The target was the alkaline shock family protein YloU from Mesobacillus foraminis.

Target sequence: MKEQGIQFGEKELFTAIRAIVIANSKDSEWFILSEGHAGEKIASIARSSFKGDGITVTFCSHEICIKLRIKARPGLTDLISKAKIFQEIIYQDIYHLTGVKTGRIDVTITGVDFR

Starting minibinder sequence: SAYIEITIRLSRDDDTRRIIIVLRRPDEDGNILTTITVSEEDDEENDELVDYVEELLEMISADEPDPEEVFREFIDVLEELGIEFEITDGDDVN

Predicted structure:
């Protein structure tokens, strides 16, 4: 039972998770974050839920749920398989860098970025 | 939006992976959003659905095709593959 540790420092943990996701998206040859702009205006959108840069993290009583919205770069083959790899990398990096095992991670592909 | 959208959500927790495909269209006037939702466990080898959805996502992103034609074709493909789906937001009742 890890509820007290998760409740403590939720905004700080969101900030760390967001930084990890942004770093991985910048290194990615496959995907970009759908909402585009790194860094600004972290918003609390509900009790224990934070959003910024296409990243939403919800702190439930016993799990952390992460939602990412991404676009594929043009000409990408096997994009669903590659999105699964991206999802796994995010999970592992969060665990290795914060010690936190997330609950659900949702990656939503919203389109292809033809820019 | 006055045109069709597709999103593909890959949902993962400890023991379960799911793929959720949502196809959305407005009506002719752009007022009512109708959706088709497919939700499957993603331990499958059903590459036909995956291949089709990848092509559809690229086409929709690039070309803005006729929403009614895309909806009809998507339903036909799902029925041919024997995949269960849901349609919501009142499209069926009119």
């Amino acid at each position: 039972m890890k509820e007290q540790g998760i409740q403590f420092g939720e905004k700080e943990l969101f900030t760390a998770i967001r930084a990890i996701v942004i770093a991985n998206s910048k290194d990615s040859e496959w995907f970009i974050l759908s909402e585009g702009h790194a860094g600004e205006k972290i918003a609390s959108i509900a009790r224990s839920s934070f959003k910024g840069d296409g990243i939403t993290v919800t702190f439930c009583s016993h799990e952390i749920c992460i939602k990412l919205r991404i676009k594929a770069r043009p000409g990408l083959t096997d994009l669903i398989s590659k999105a699964k790899i991206f999802q796994e990398i995010i999970y592992q990096d969060i665990y290795h860098l914060t010690g936190v095992k997330t609950g659900r991670i949702d990656v939503t592909i919203t389109g292809v970025d033809f820019r | 939006s006055a045109y069709i959208e597709i999103t593909i959500r890959l949902s993962r927790d400890d023991d379960t992976r799911r793929i959720i495909i949502v196809l959305r269209r407005p009506d002719e006037d752009g007022n009512i959003l109708t959706t088709i939702t497919v939700s499957e466990e993603d331990d499958e080898e059903n590459d036909e659905l995956v291949d089709y959805v990848e092509e559809l996502l690229e086409m929709i992103s690039a070309d803005e095709p006729d929403p009614e034609e895309v909806f009809r074709e998507f339903i036909d493909v799902l029925e041919e593959l024997g995949i269960e789906f849901e349609i919501t937001d009142g499209d069926d009742v009119n």

All structures and mutation effects described here came from computation, and none was measured experimentally.

## Variant 1: I6N/R9I

Introducing I6N/R9I was predicted to lower binding sharply. Both positions lay in the binder's first strand, where I6 grazed target I109 and T110, and R9 rested against target D106. The variant could not be placed reliably on the target, leaving no contacts to show which mutation was responsible.

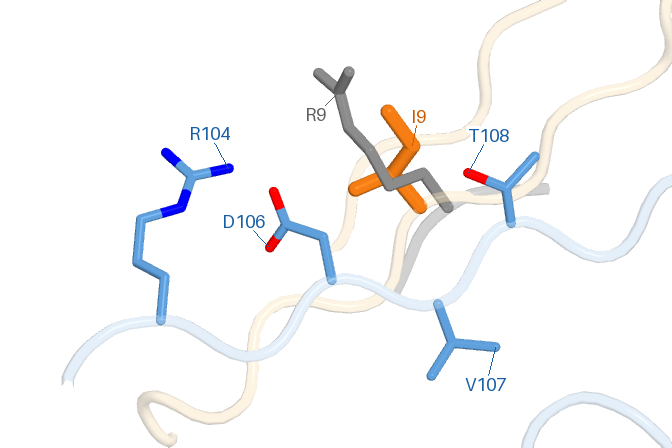
R9I near target R104, D106, V107 and T108, with the old side chain gray, the new one orange and target residues blue. Throughout, dashed lines are the polar contacts of just the one model drawn; a bond that most other predictions lack is treated as absent in the text.

## Variant 2: R9I

Judged against the parent sequence, still the starting design, R9I's modelled hold was about the same. Isoleucine leaned on target T108 instead of D106, while binder T7 lost contact with target T108 and T110. This tolerance pointed to I6N as the likely problem in variant 1.

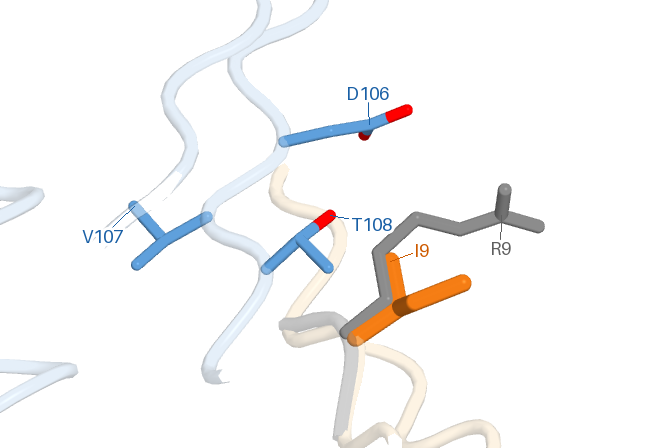
R9I beside target D106, V107 and T108.

## Variant 3: R9E/V50R

With R9E/V50R, the binder was expected to bind less avidly. E9 formed a salt bridge with target R104, and R50, in the first helix, kept valine's contact with target I80. However, binder L10 lost target A83 and binder E54 lost target I80, which may have outweighed the new charge pair.

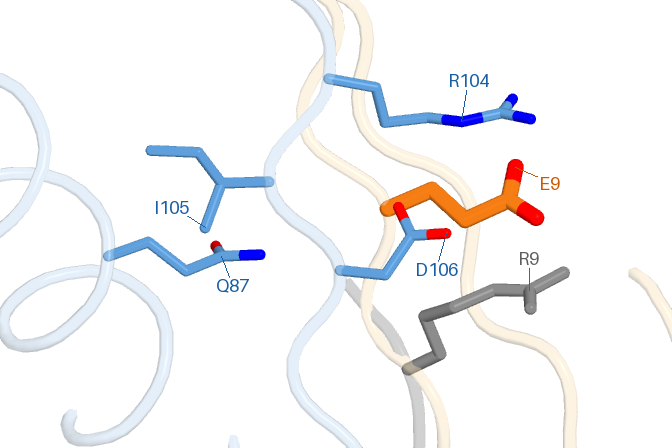
R9E with target Q87, R104, I105 and D106, the old binder overlaid on the new pose.

## Variant 4: E54K

The computed affinity of E54K roughly equalled the parent's. Helix residue E54 had hydrogen-bonded to the backbone of target L79 and I80, despite sitting near negatively charged D78. Lysine kept only a contact with L79, and the binder shifted. Relief of repulsion and a new salt bridge from binder E5 to target R69 may have offset the losses.

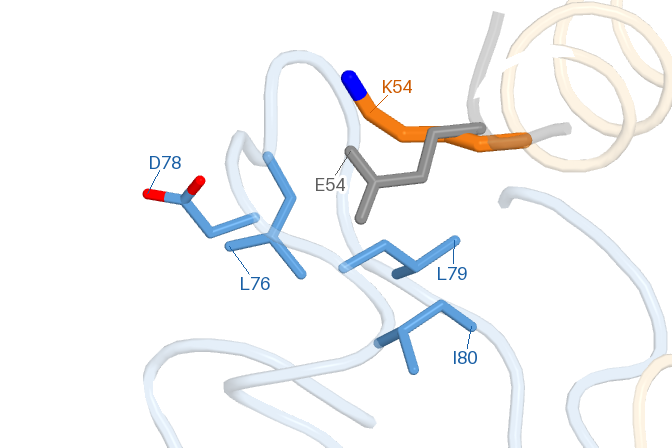
E54K beside target L76, D78, L79 and I80.

## Variant 5: R9Y/A62G

The prediction for R9Y/A62G was reduced affinity. Y9 still lay against target D106, but glycine gave up most of A62's contact with target F114. The binder shifted, breaking the backbone hydrogen bond between its I8 and target I109. Glycine may also have loosened the helix, though neither mutation was tested alone.

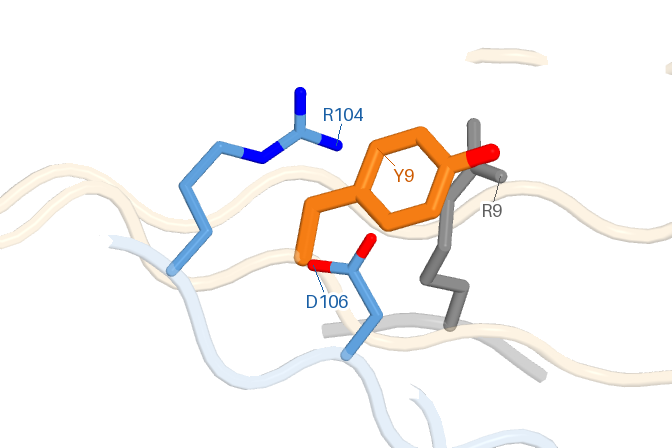
R9Y with target R104 and D106, the old binder overlaid on the new pose.

## Variant 6: D42G

For D42G, predicted binding was much lower. The binder's loop lost its salt bridge to target K84, and although binder E45 took over that pairing, helix residues E54 and L57 lost contact with target I80 and G111, respectively. The aspartate may have helped keep the helix seated.

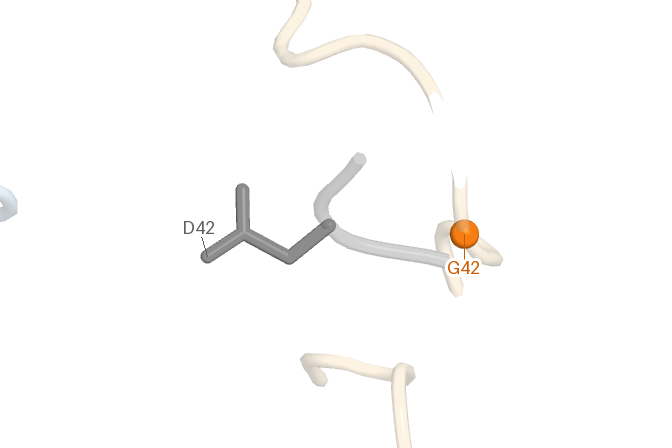
D42G with the old binder overlaid on the new pose and no target residue close enough to draw.

## Variant 7: L57I

Introducing L57I left predicted binding essentially intact. Leucine had reached from the helix to target I109 and G111, whereas isoleucine met target F114. Binder I4 gained a backbone hydrogen bond with F114 as binder S61 lost its bond to target V112, apparently an even trade.

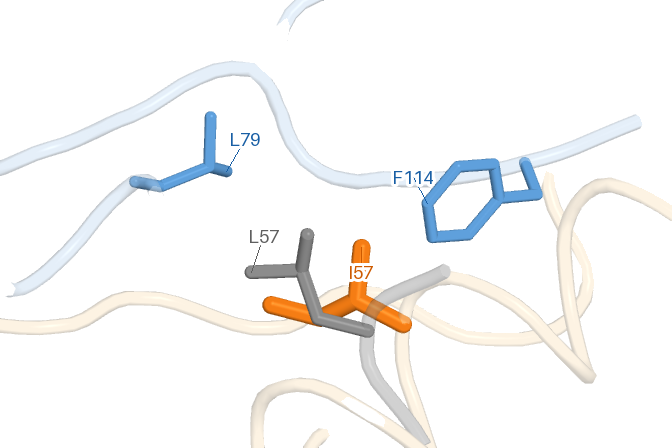
L57I with target L79 and F114, the old binder overlaid on the new pose.

## Variant 8: T7F/V50F

Compared with the parent sequence, T7F/V50F had a looser modelled hold. Each phenylalanine kept its predecessor's target partners, T108 and T110 for F7 and I80 for F50. The first strand gained contacts, but binder E54 and L57 stopped packing against target I80 and I109, respectively, suggesting that the added bulk disturbed the helix.

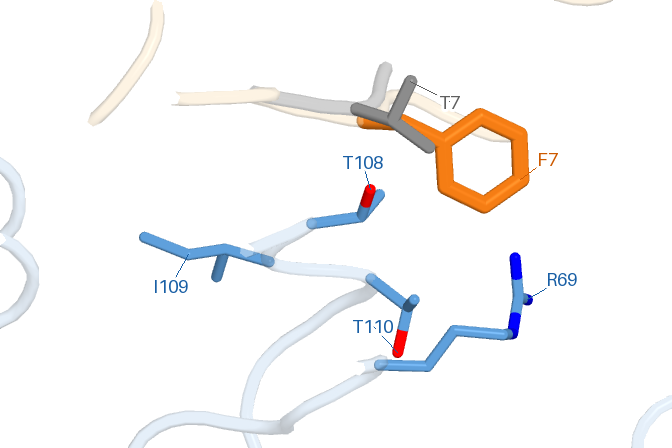
T7F beside target R69, T108, I109 and T110.

## Variant 9: I6H

With I6H, the binder was expected to bind far less avidly. As with I6N/R9I, no reliable complex emerged. I6's marginal contact with target I109 and T110 did not explain this; a hydrophobic residue may have been needed here to support the binder's own fold.

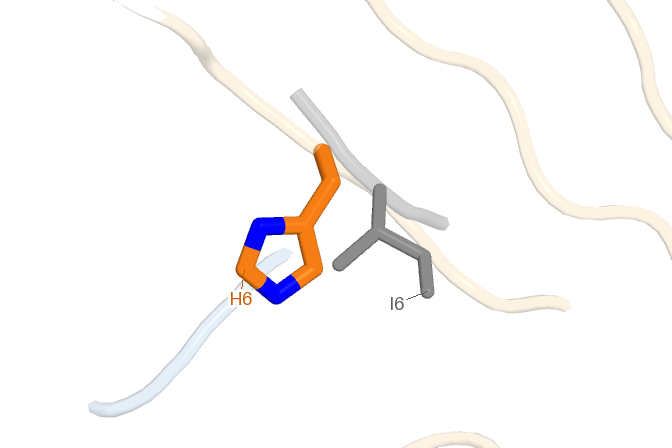
I6H overlaid on the earlier design's pose, with no target residue close enough to draw.

## Variant 10: I8L/D13Y

The computed affinity of I8L/D13Y fell far below the parent's. I8 had packed against target I80 and shared a backbone hydrogen bond with I109, while L8 only brushed target I80 and V107. Binder position 13 stayed peripheral. Losing a β-branched, strand-favoring residue was a plausible cause, but I8L was never isolated.

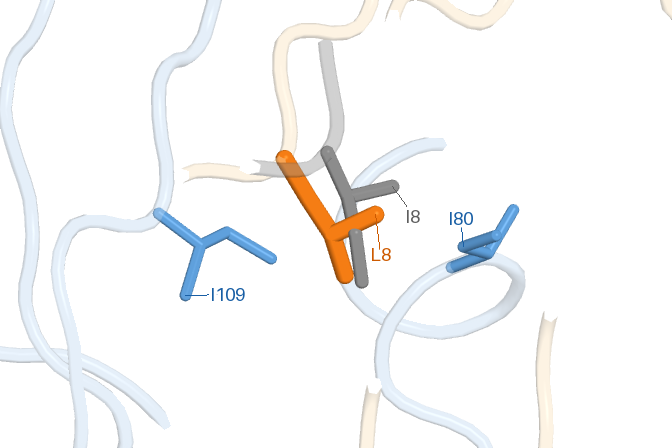
I8L beside target I80 and I109.

## Variant 11: I19V/E54P

I19V/E54P came out as strongly affinity-reducing in the prediction. V19, in the second strand, retained contact with target I80. P54 touched target L76 and L79 but lacked glutamate's hydrogen bonds, and the binder shifted. Since E54K had lost those bonds harmlessly, helix distortion by proline seemed a likelier cause, although I19V could have contributed.

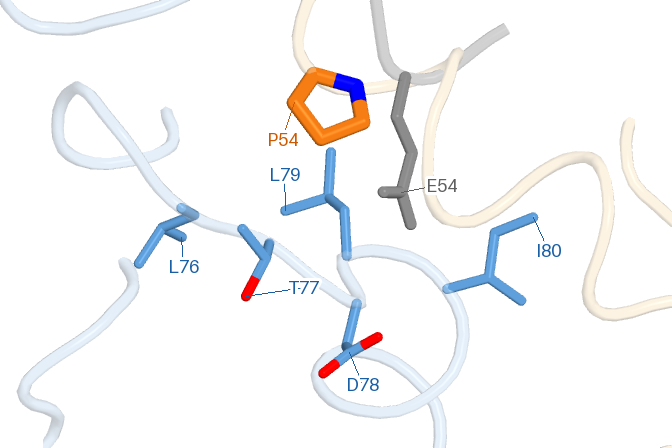
E54P beside target L76, T77, D78, L79 and I80.

## Variant 12: L10V

For L10V, predicted binding was higher. Leucine had nestled against target I80, A83 and K84. Valine instead met target Q87, and its backbone paired with I105 rather than V107, suggesting that the strand had slid. Binder E5 gained a salt bridge with target R69, and binder I6 reached target I80.

Similar shifts had brought no benefit earlier, so valine's preference for strands may have mattered. L10V was carried forward into the parent sequence.

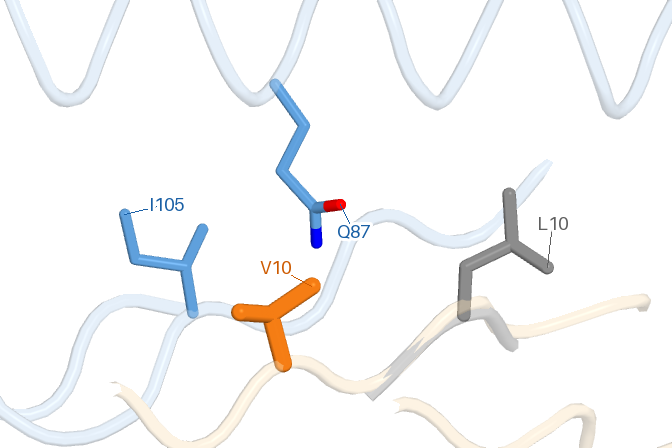
L10V with target Q87 and I105, the old binder overlaid on the new pose.

## Variant 13: R9T/R17Y

Adding R9T/R17Y was predicted to raise binding further. In the L10V parent, R9 had formed a salt bridge with target D106 but sat near positively charged R104. Threonine removed that repulsion, packed against target D106 and T108, and hydrogen-bonded to T108. Y17, in the second strand, rested on target K84 as arginine had.

The binder moved again, restoring its I8 backbone bond with target I109 and bringing V10 onto target I80. Neither mutation could be credited alone, and both joined the parent sequence.

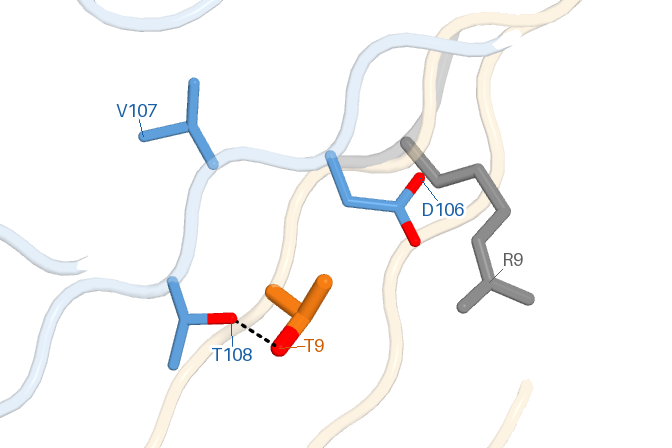
R9T with target D106, V107 and T108, the old binder overlaid on the new pose.

## Variant 14: E58Y

Against this new parent, E58Y's modelled hold was neither clearly firmer nor looser. The helix residue kept its contact with target V112, added P74 and L79, and hydrogen-bonded to the backbone of R73 and L76. Binder L57 lost target I109, perhaps cancelling those gains.

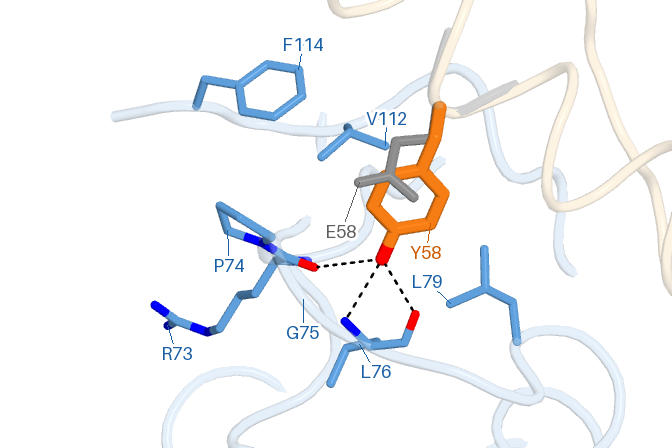
E58Y among target R73, P74, G75, L76, L79, V112 and F114.

## Variant 15: S61R

With S61R, much less avid binding was expected. The small serine had fitted against target V112 and F114, hydrogen-bonding to the V112 backbone. Arginine bonded to the backbone of target R73 and L76 instead and lost F114. Binder T7 and L57 also lost contacts, suggesting that this part of the helix had little room for a long side chain.

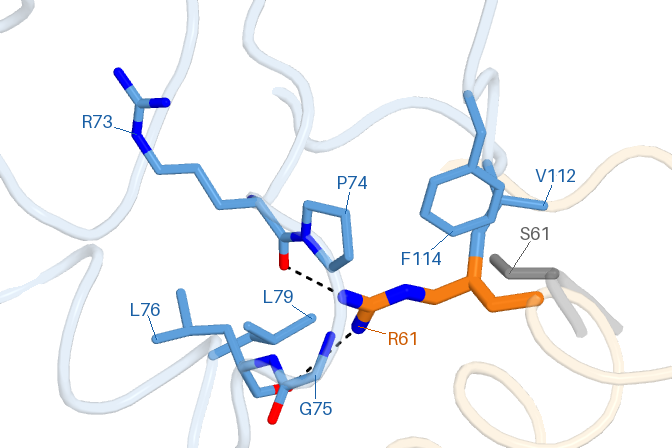
S61R near target R73, L76, V112 and F114, the old binder overlaid on the new pose.

## Variant 16: D42Y/L57N

The predicted affinity of D42Y/L57N trailed the parent's. Y42 touched target I80 but gave up the salt bridge with K84, while polar N57 kept target G111 and lost hydrophobic I109. Either loss could have accounted for the decline.

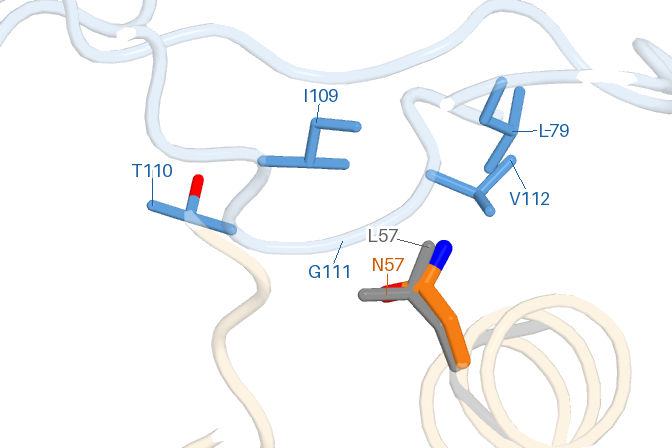
L57N beside target L79, I109, T110, G111 and V112.

## Variant 17: D42K/E54R

D42K/E54R was computed to be affinity-reducing. K42, now matching target K84 in charge, made no lasting contact, and binder D43 took over the salt bridge. R54 retained only target L79, while binder I8 and L57 lost packing. As with D42G, a substitute acid nearby seemed insufficient, though E54R may have shared the blame.

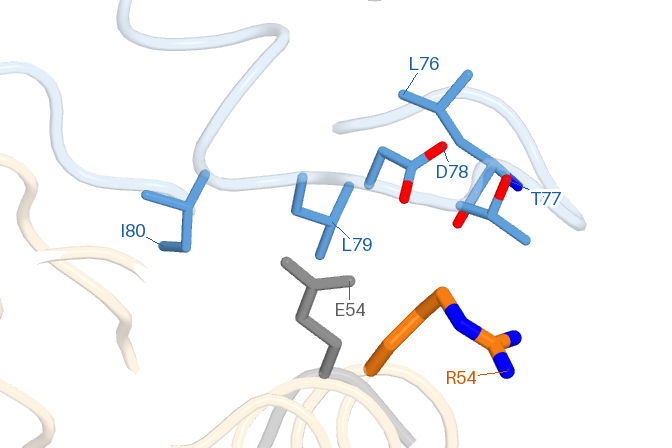
E54R beside target L76, T77, D78, L79 and I80.

## Variant 18: V50R

For V50R, predicted binding held about steady. Arginine preserved valine's contact with target I80, probably through its aliphatic stem, despite approaching positively charged target K84. This hinted that R9E, or the combination, had hurt variant 3, although that variant had a different parent.

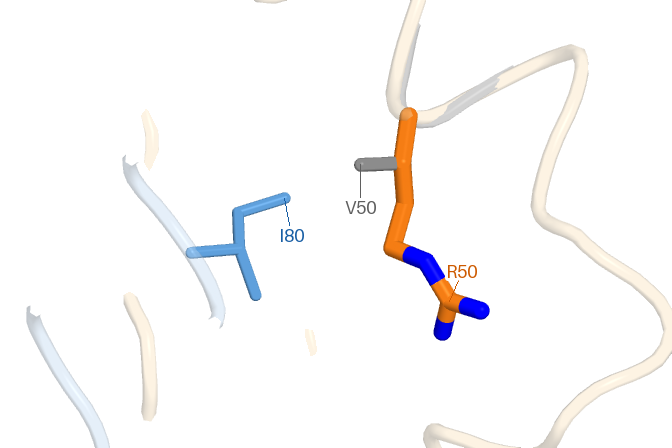
V50R beside target I80.

## The best design and what the target favored

The best design was variant 13, carrying L10V/R9T/R17Y, with predicted binding far better than that of the starting design.

Final sequence: SAYIEITITVSRDDDTYRIIIVLRRPDEDGNILTTITVSEEDDEENDELVDYVEELLEMISADEPDPEEVFREFIDVLEELGIEFEITDGDDVN

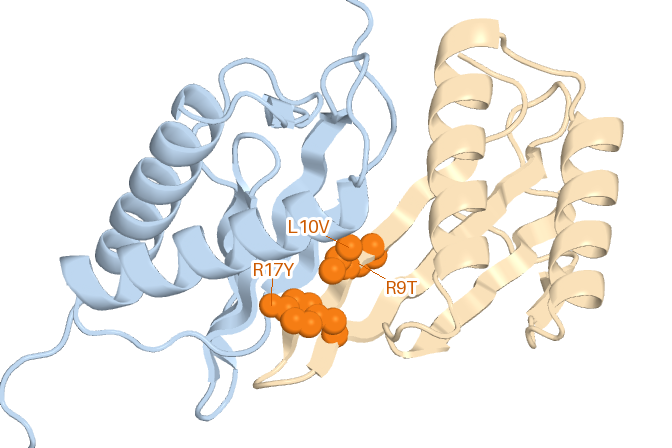
The final complex, with the target pale blue, the binder pale orange and the side chains changed by L10V/R9T/R17Y as orange spheres.

The predictions favored a binder strand pairing through I8, V10 and R12 with the backbone of target I109, V107 and I105. β-branched residues suited binder positions 7 to 10, with threonines facing target D106, T108 and T110, and hydrophobic I8 and V10 meeting target I80. Binder R12, never varied, added a salt bridge to target E88.

Around that strand, the preferred design placed acidic D42 and aromatic Y17 against target K84. Its helix offered an aliphatic residue at 57 and a small hydrogen-bonding residue at 61 to the target stretch from I109 to F114. Binder positions 50, 54 and 58 were more forgiving, accepting arginine, lysine and tyrosine, respectively.

The predictions argued against polar replacements for binder I6, removing the acid at 42 and a long side chain at 61. Less certainly, because they came in paired mutations, they also disfavored leucine at 8 and proline or glycine in the helix.